A lone phenylalanine is the only aromatic residue at this site on the target, an NlpC/P60 domain-containing protein from Propionibacteriaceae.

The target sequence: MAENIAPGQLPAASVEEAMAKAASMTGNWGYQNMCLSLVATFYGYTSAGEVGAQQAAATISAAGQMHTDLTNIPVGALIWYDGTPVGNPYGHVAMYAGDGMVFSNGAPTGVGLIPLHEPADGWGEPIIGWSSVWLPTATK

The starting minibinder, 63 residues long: NLVKKKYTEIYNIFVGGKPYEFEYKETVEYDPKDEKEVERQVIRRAIRAFIKRTKELRKEENQ

Co-folded model of the target and the binder:
Amino acid sequence: MAENIAPGQLPAASVEEAMAKAASMTGNWGYQNMCLSLVATFYGYTSAGEVGAQQAAATISAAGQMHTDLTNIPVGALIWYDGTPVGNPYGHVAMYAGDGMVFSNGAPTGVGLIPLHEPADGWGEPIIGWSSVWLPTATK
Amino acid sequence: NLVKKKYTEIYNIFVGGKPYEFEYKETVEYDPKDEKEVERQVIRRAIRAFIKRTKELRKEENQ
């Protein structure tokens, strides 16, 4: 289970609270094209603070907090995807739910559970890696 | 004294353009001082079951 620890900011919610929040939001259309704001909402933040997932992932990588070993991703971890190959400057982020699935916007019905690799395999956005909950500029 | 409580979680699954309601129920007996940890573990088990059901429905859609 992923701990709710991030450099510079503590999450407002536990991993379990974030998971329950995400499950309750299945089918929500209010976060189309707002993947960073969505995961911030799962963890109880009112604002993601930054311009998008691609920039946040770059910040996390620069801080040495991006993990590329996918064999034991903690539940609640944020999964970051590279939008560059398809011309998406904002990239994508989702929350790992376990068992190879993530909570993500961009499912056919808005927010939903999709396979971990679906953004790479179906949308052309390869996995960058995962991090603990770290939203560098989010506000509570 | 132990408390016995029935937990219910209700979520939606969308596969193949169709909605499915998912319901998870569990009865737990616990020491009241542990209630927060018990609640967290119930959510973890509910989410695990939710994922399993989503995968089952995805497999049926592909058949």

All structures and shifts in binding described here come from a computer model that judges predicted interfaces, and none is measured.

The binder lays its helix across the target from E16 and M19 to F103 and L113, while its first strand reaches target A23 and T26. Each step alters the reference, meaning the best design so far, and is compared with it.

## Step 1: Position 43

What happens when I43Y puts a ring on the binder's helix? The change is predicted to be harmful. Isoleucine rests against target E16 and A20, whereas the tyrosine variant cannot be placed reliably. The ring may be too large to lie against the target's helix.

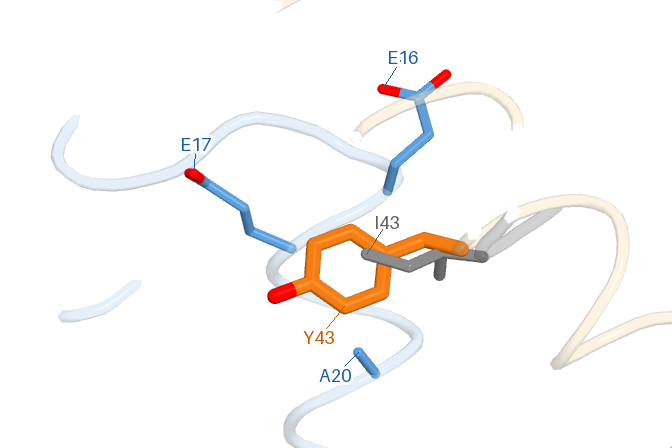
I43Y near target E16 and A20, with the old side chain gray, the new one orange and target residues blue. In every panel, a dashed line is a polar contact in that particular model; the text counts only contacts that most of the models share.

## Step 2: Position 54

How does tyrosine fare farther along the helix, as T54Y? It comes out behind in the prediction. The small threonine touches target L113, and replacing it leaves the binding arrangement uncertain, perhaps through crowding.

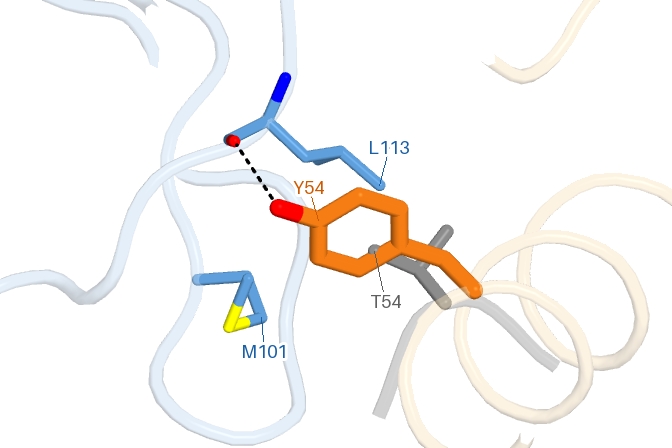
T54Y beside target M101 and L113.

## Step 3: Position 51

Does swapping isomers with I51L matter? It is expected to hurt badly. Isoleucine sits against target A97, G98, M101 and L113, but leucine yields no dependable complex. Since their size is the same, the likely issue is where the side chain branches.

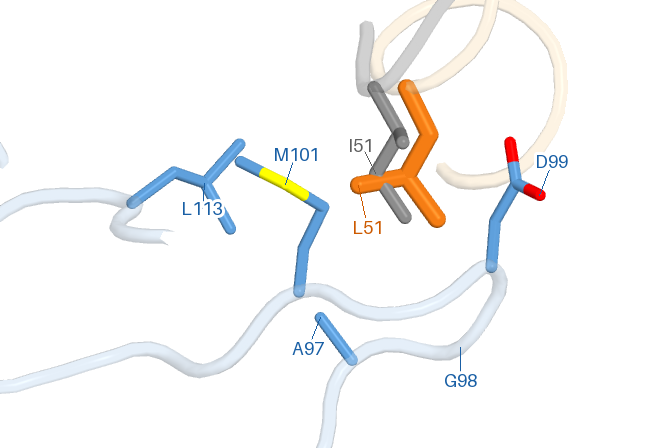
I51L among target A97, G98, M101 and L113.

## Step 4: Position 58

What does R58M do near the end of the helix? It is predicted to be harmless but no real gain, so the starting design remains the reference. Arginine's hydrogen bond to the backbone of target L113 gives way to a contact with target M101, possibly an even trade.

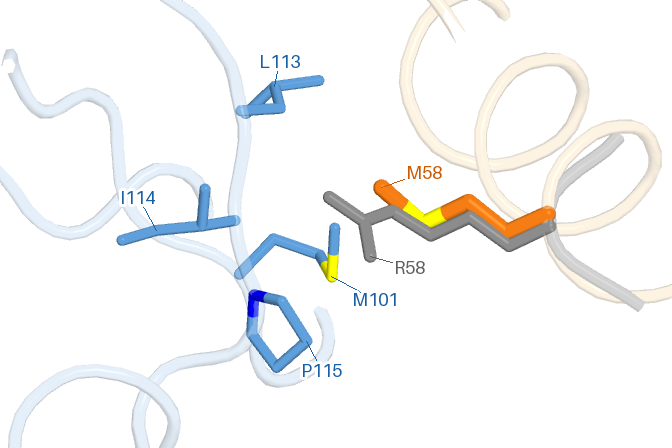
R58M near target M101, L113 and P115.

## Step 5: Position 51

What if I51V trims one carbon from the helix's isoleucine? This comes out ahead in the prediction and becomes the reference. Valine keeps target A97, M101 and L113 and lets go of G98. Binder K55 gains a salt bridge to target D99, while binder R58 loses its hydrogen bond. Valine branches near the backbone as isoleucine does, so it may preserve the fit while letting the helix settle.

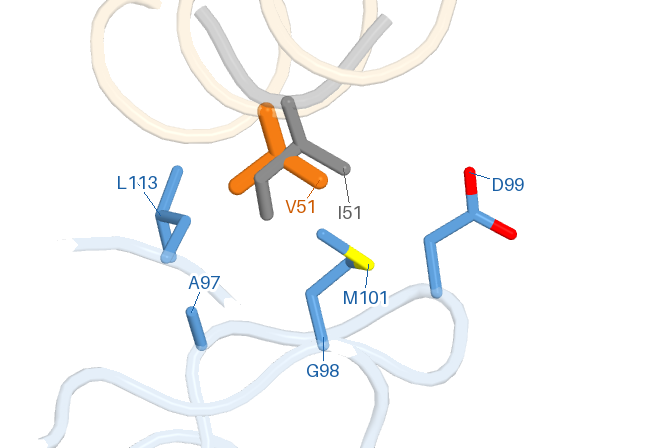
I51V with target A97, D99, M101 and L113.

## Step 6: Position 12

How does the binder's first strand take a proline, in N12P? The change is predicted to be helpful and is kept. Asparagine only grazes target T26, while proline lies against both S24 and T26, and binder Y11 now reaches target A20. Proline often disrupts strands, but here its rigid ring may fix a useful local shape.

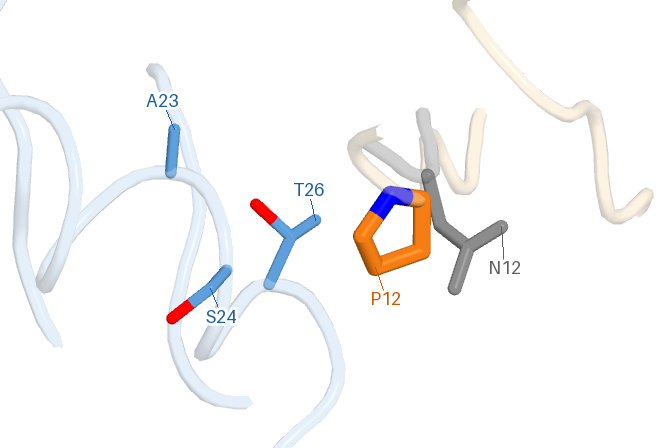
N12P beside target S24 and T26.

## Step 7: Position 50

What follows when F50G removes a side chain from the helix? The variant is far inferior by the score. Phenylalanine spans target A23, F103 and L113, and without it no convincing placement emerges. Glycine probably leaves that nonpolar patch uncovered and may also loosen the helix.

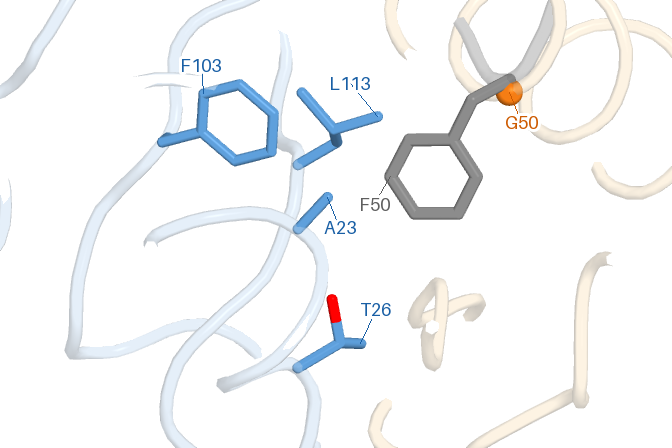
F50G laid onto the earlier design's pose, with target A23, F103 and L113.

## Step 8: Position 58

Does a broad ring, R58W, suit the helix's end? It is expected to hurt. Arginine in the reference leans on target P115, while tryptophan finds no lasting partner. Reaching this surface may take a flexible chain.

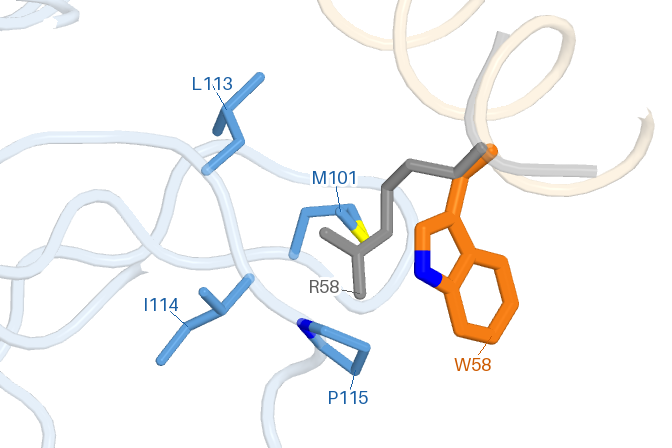
R58W near target M101 and P115.

## Step 9: Positions 43 and 47

What about changing neighboring helix turns with I43F/I47R? The pair comes out far behind in the prediction. The isoleucines cover target E16, A20 and M19, and the variant has no trustworthy pose. Either the ring's bulk or a charge beside nonpolar M19 could be responsible.

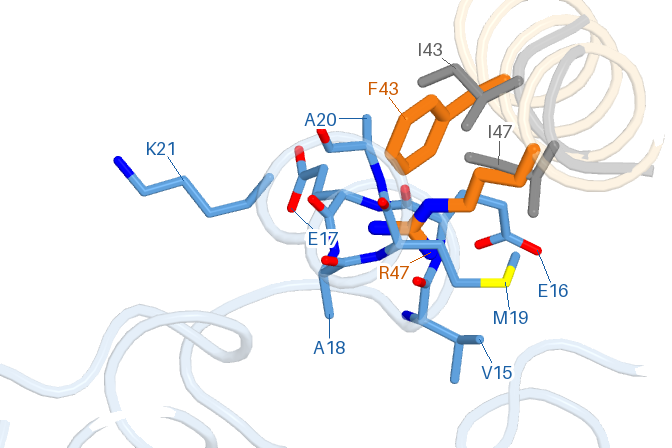
I43F/I47R laid onto the earlier design's pose, with target E16, M19 and A20.

## Step 10: Position 11

How does the strand respond to Y11R? The change is predicted to be very harmful. Tyrosine covers target A20 and A23, but with arginine the binder's placement becomes doubtful. Alanine methyl groups plausibly suit a ring, and they offer a charge nothing to pair with.

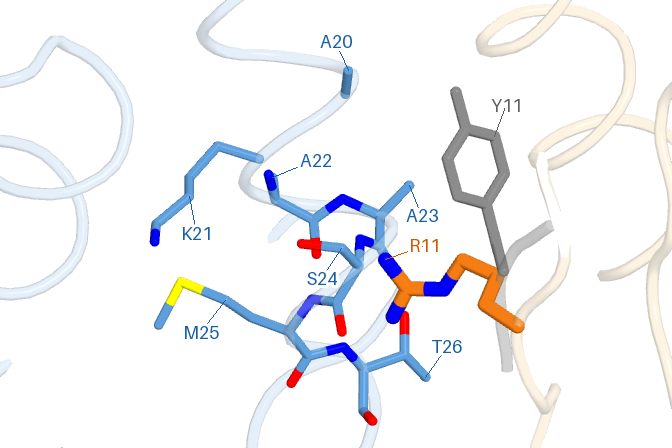
Y11R laid onto the earlier design's pose, with target A20, A23 and S24.

## Step 11: Position 47

What comes of shrinking a helix side chain with I47A? By the score, the result is greatly inferior. Isoleucine meets target M19, and the alanine variant lacks a reliable pose. A single methyl group is probably too short to keep that hydrophobic contact.

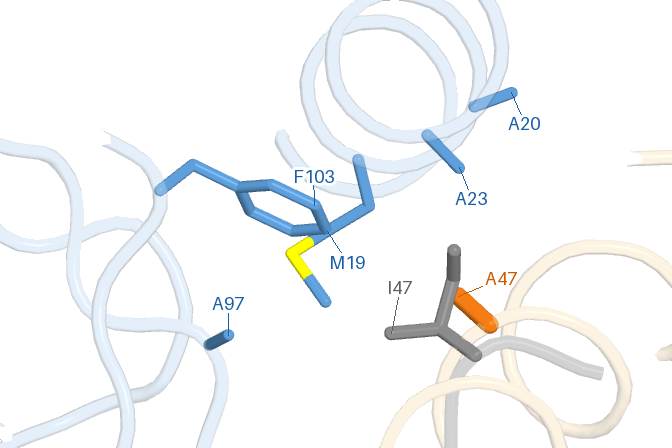
I47A near target M19 and F103.

## Step 12: Position 11

Can a nonpolar chain stand in for the strand's tyrosine, as in Y11M? It is expected to hurt severely. The contact with target A20 and A23 gives way to an uncertain complex. Together with Y11R, this suggests that tyrosine's flat shape matters beyond its hydrophobicity.

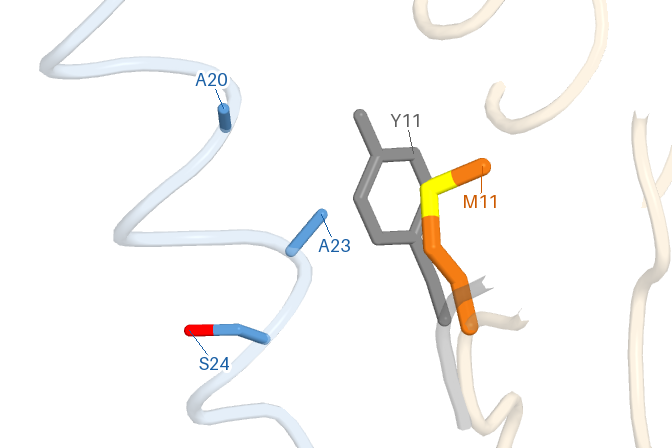
Y11M beside target A20 and A23.

## Step 13: Position 50

What does a larger ring do, in F50W? It comes out far behind in the prediction. The binder adopts a different pose, with tryptophan on target P108 instead of A23, F103 and L113. Given the glycine result, the original patch seems sized for phenylalanine.

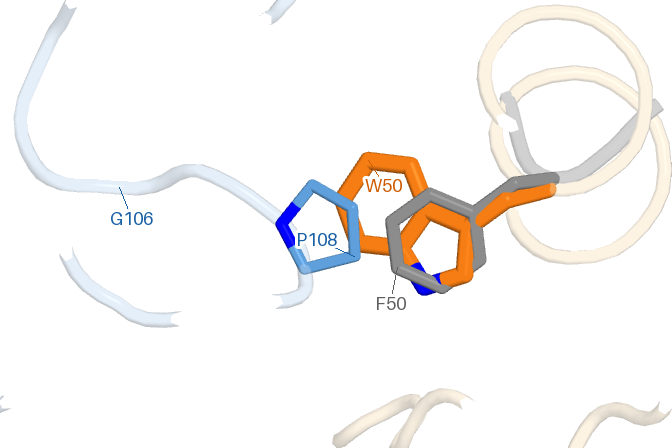
F50W near target G106 and P108, with the old binder laid onto the new pose.

## Step 14: Position 58

How does R58M fare now that the reference carries I51V/N12P? This time it is superior by the score and is carried forward. Arginine's contact with target P115 is replaced by methionine's with target M101. Arginine has already lost its hydrogen bond in step 5, which may make the exchange cheaper than in step 4.

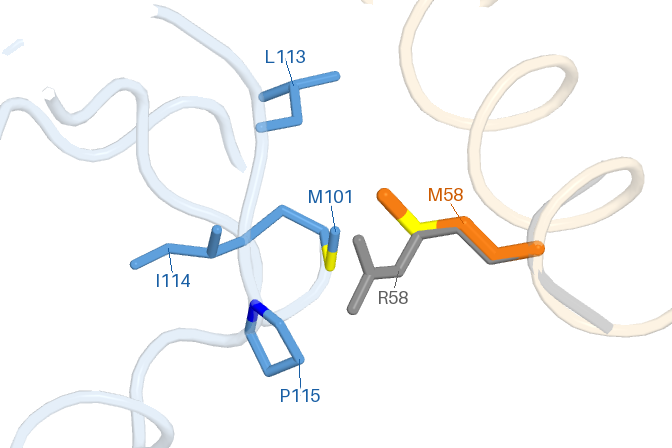
R58M with target M101, L113 and P115.

## Step 15: Position 14

Does adding a hydroxyl on the strand with F14Y make a difference? It is predicted to be neutral, and the reference keeps phenylalanine. Both rings touch target T26, G27 and T109, so the hydroxyl appears to add little.

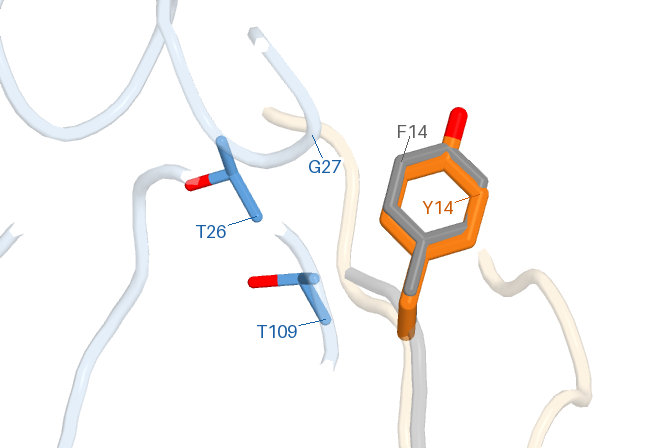
F14Y against target T26, G27 and T109.

## Step 16: Positions 12 and 47

What if strand and helix change together, in P12L/I47V? The pair is predicted to be strongly harmful. Valine keeps target M19 and adds F103, but leucine loses target S24 and only brushes T26, and binder Y11 leaves target A20. Losing proline is a plausible cause, though this step cannot separate the two changes.

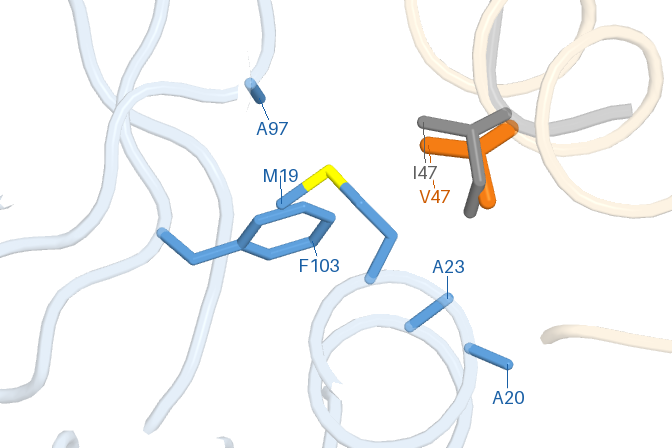
I47V near target M19 and F103.

## Step 17: Position 12

How does threonine, a common strand residue, do in P12T? It is inferior by the score. A backbone hydrogen bond to target T26 replaces proline's packing against S24 and T26, and binder Y11 again loses target A20. The bond apparently does not make up for proline's fit.

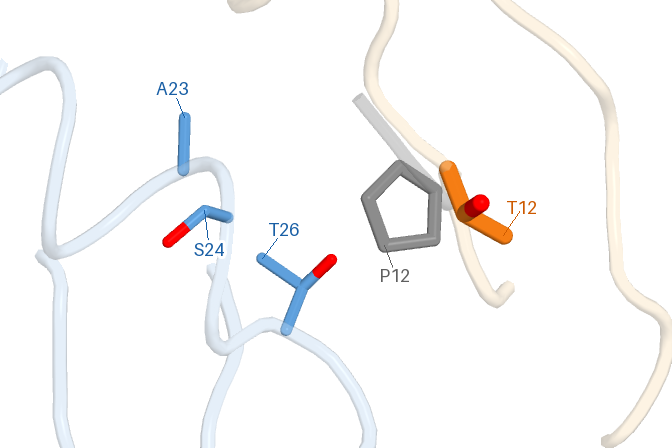
P12T beside target S24 and T26.

## Step 18: Positions 6 and 13

What is the effect of K6T/I13E, both on the first strand? The pair is expected to help and joins the reference. Binder position 6 has no persistent target contact before or after, and position 13 gives up a faint touch on target T26. Elsewhere, binder M58 adds target P115 and binder Y11 loses target A20. These contacts do not clearly explain the gain, and neither change can be credited alone.

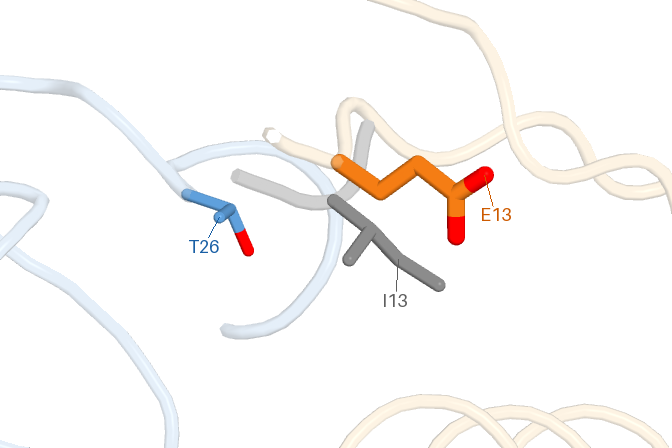
I13E near target T26.

## Step 19: Position 51

How does a long, charged side chain fare in the helix with V51R? It comes out far behind in the prediction. Valine nestles against target M101 and L113, whereas arginine holds no stable contact. The binder shifts, and its K55 no longer rests on target D99. As with leucine, the space seems to need a more compact shape.

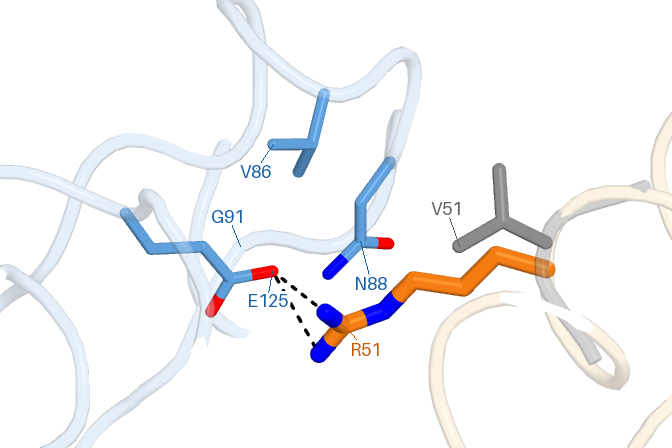
V51R with target V86, N88, G91 and E125, the old binder laid onto the new pose.

## The resulting design

The best design is the reference from step 18. It carries K6T/N12P/I13E/I51V/R58M, has a confidently predicted interface and is far superior to the start by the score.

Its sequence: NLVKKTYTEIYPEFVGGKPYEFEYKETVEYDPKDEKEVERQVIRRAIRAFVKRTKELMKEENQ

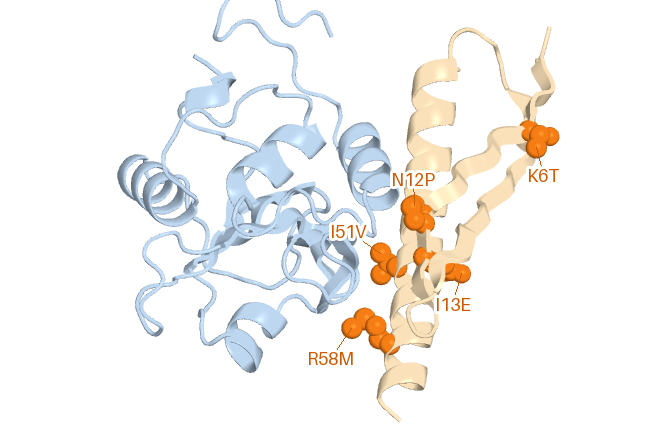
The final complex, with the target pale blue, the binder pale orange and side chains that differ from the start as orange spheres.

The predictions favor a binder helix with closely sized nonpolar side chains: phenylalanine at 50 over target A23, F103 and L113, valine at 51 against target M101 and L113, and isoleucines at 43 and 47 along the target's helix. They prefer small threonine to tyrosine at 54 and, once the other changes are present, methionine at 58. Positive charges flank this core, with binder R44 and K55 forming salt bridges to target E16 and D99.

On the binder's strand, they favor tyrosine at 11 over target A23, proline at 12 against target S24 and T26, and either phenylalanine or tyrosine at 14. They argue against enlarging the helix's core side chains, cutting them to alanine or glycine, or placing arginine on the target's nonpolar surface.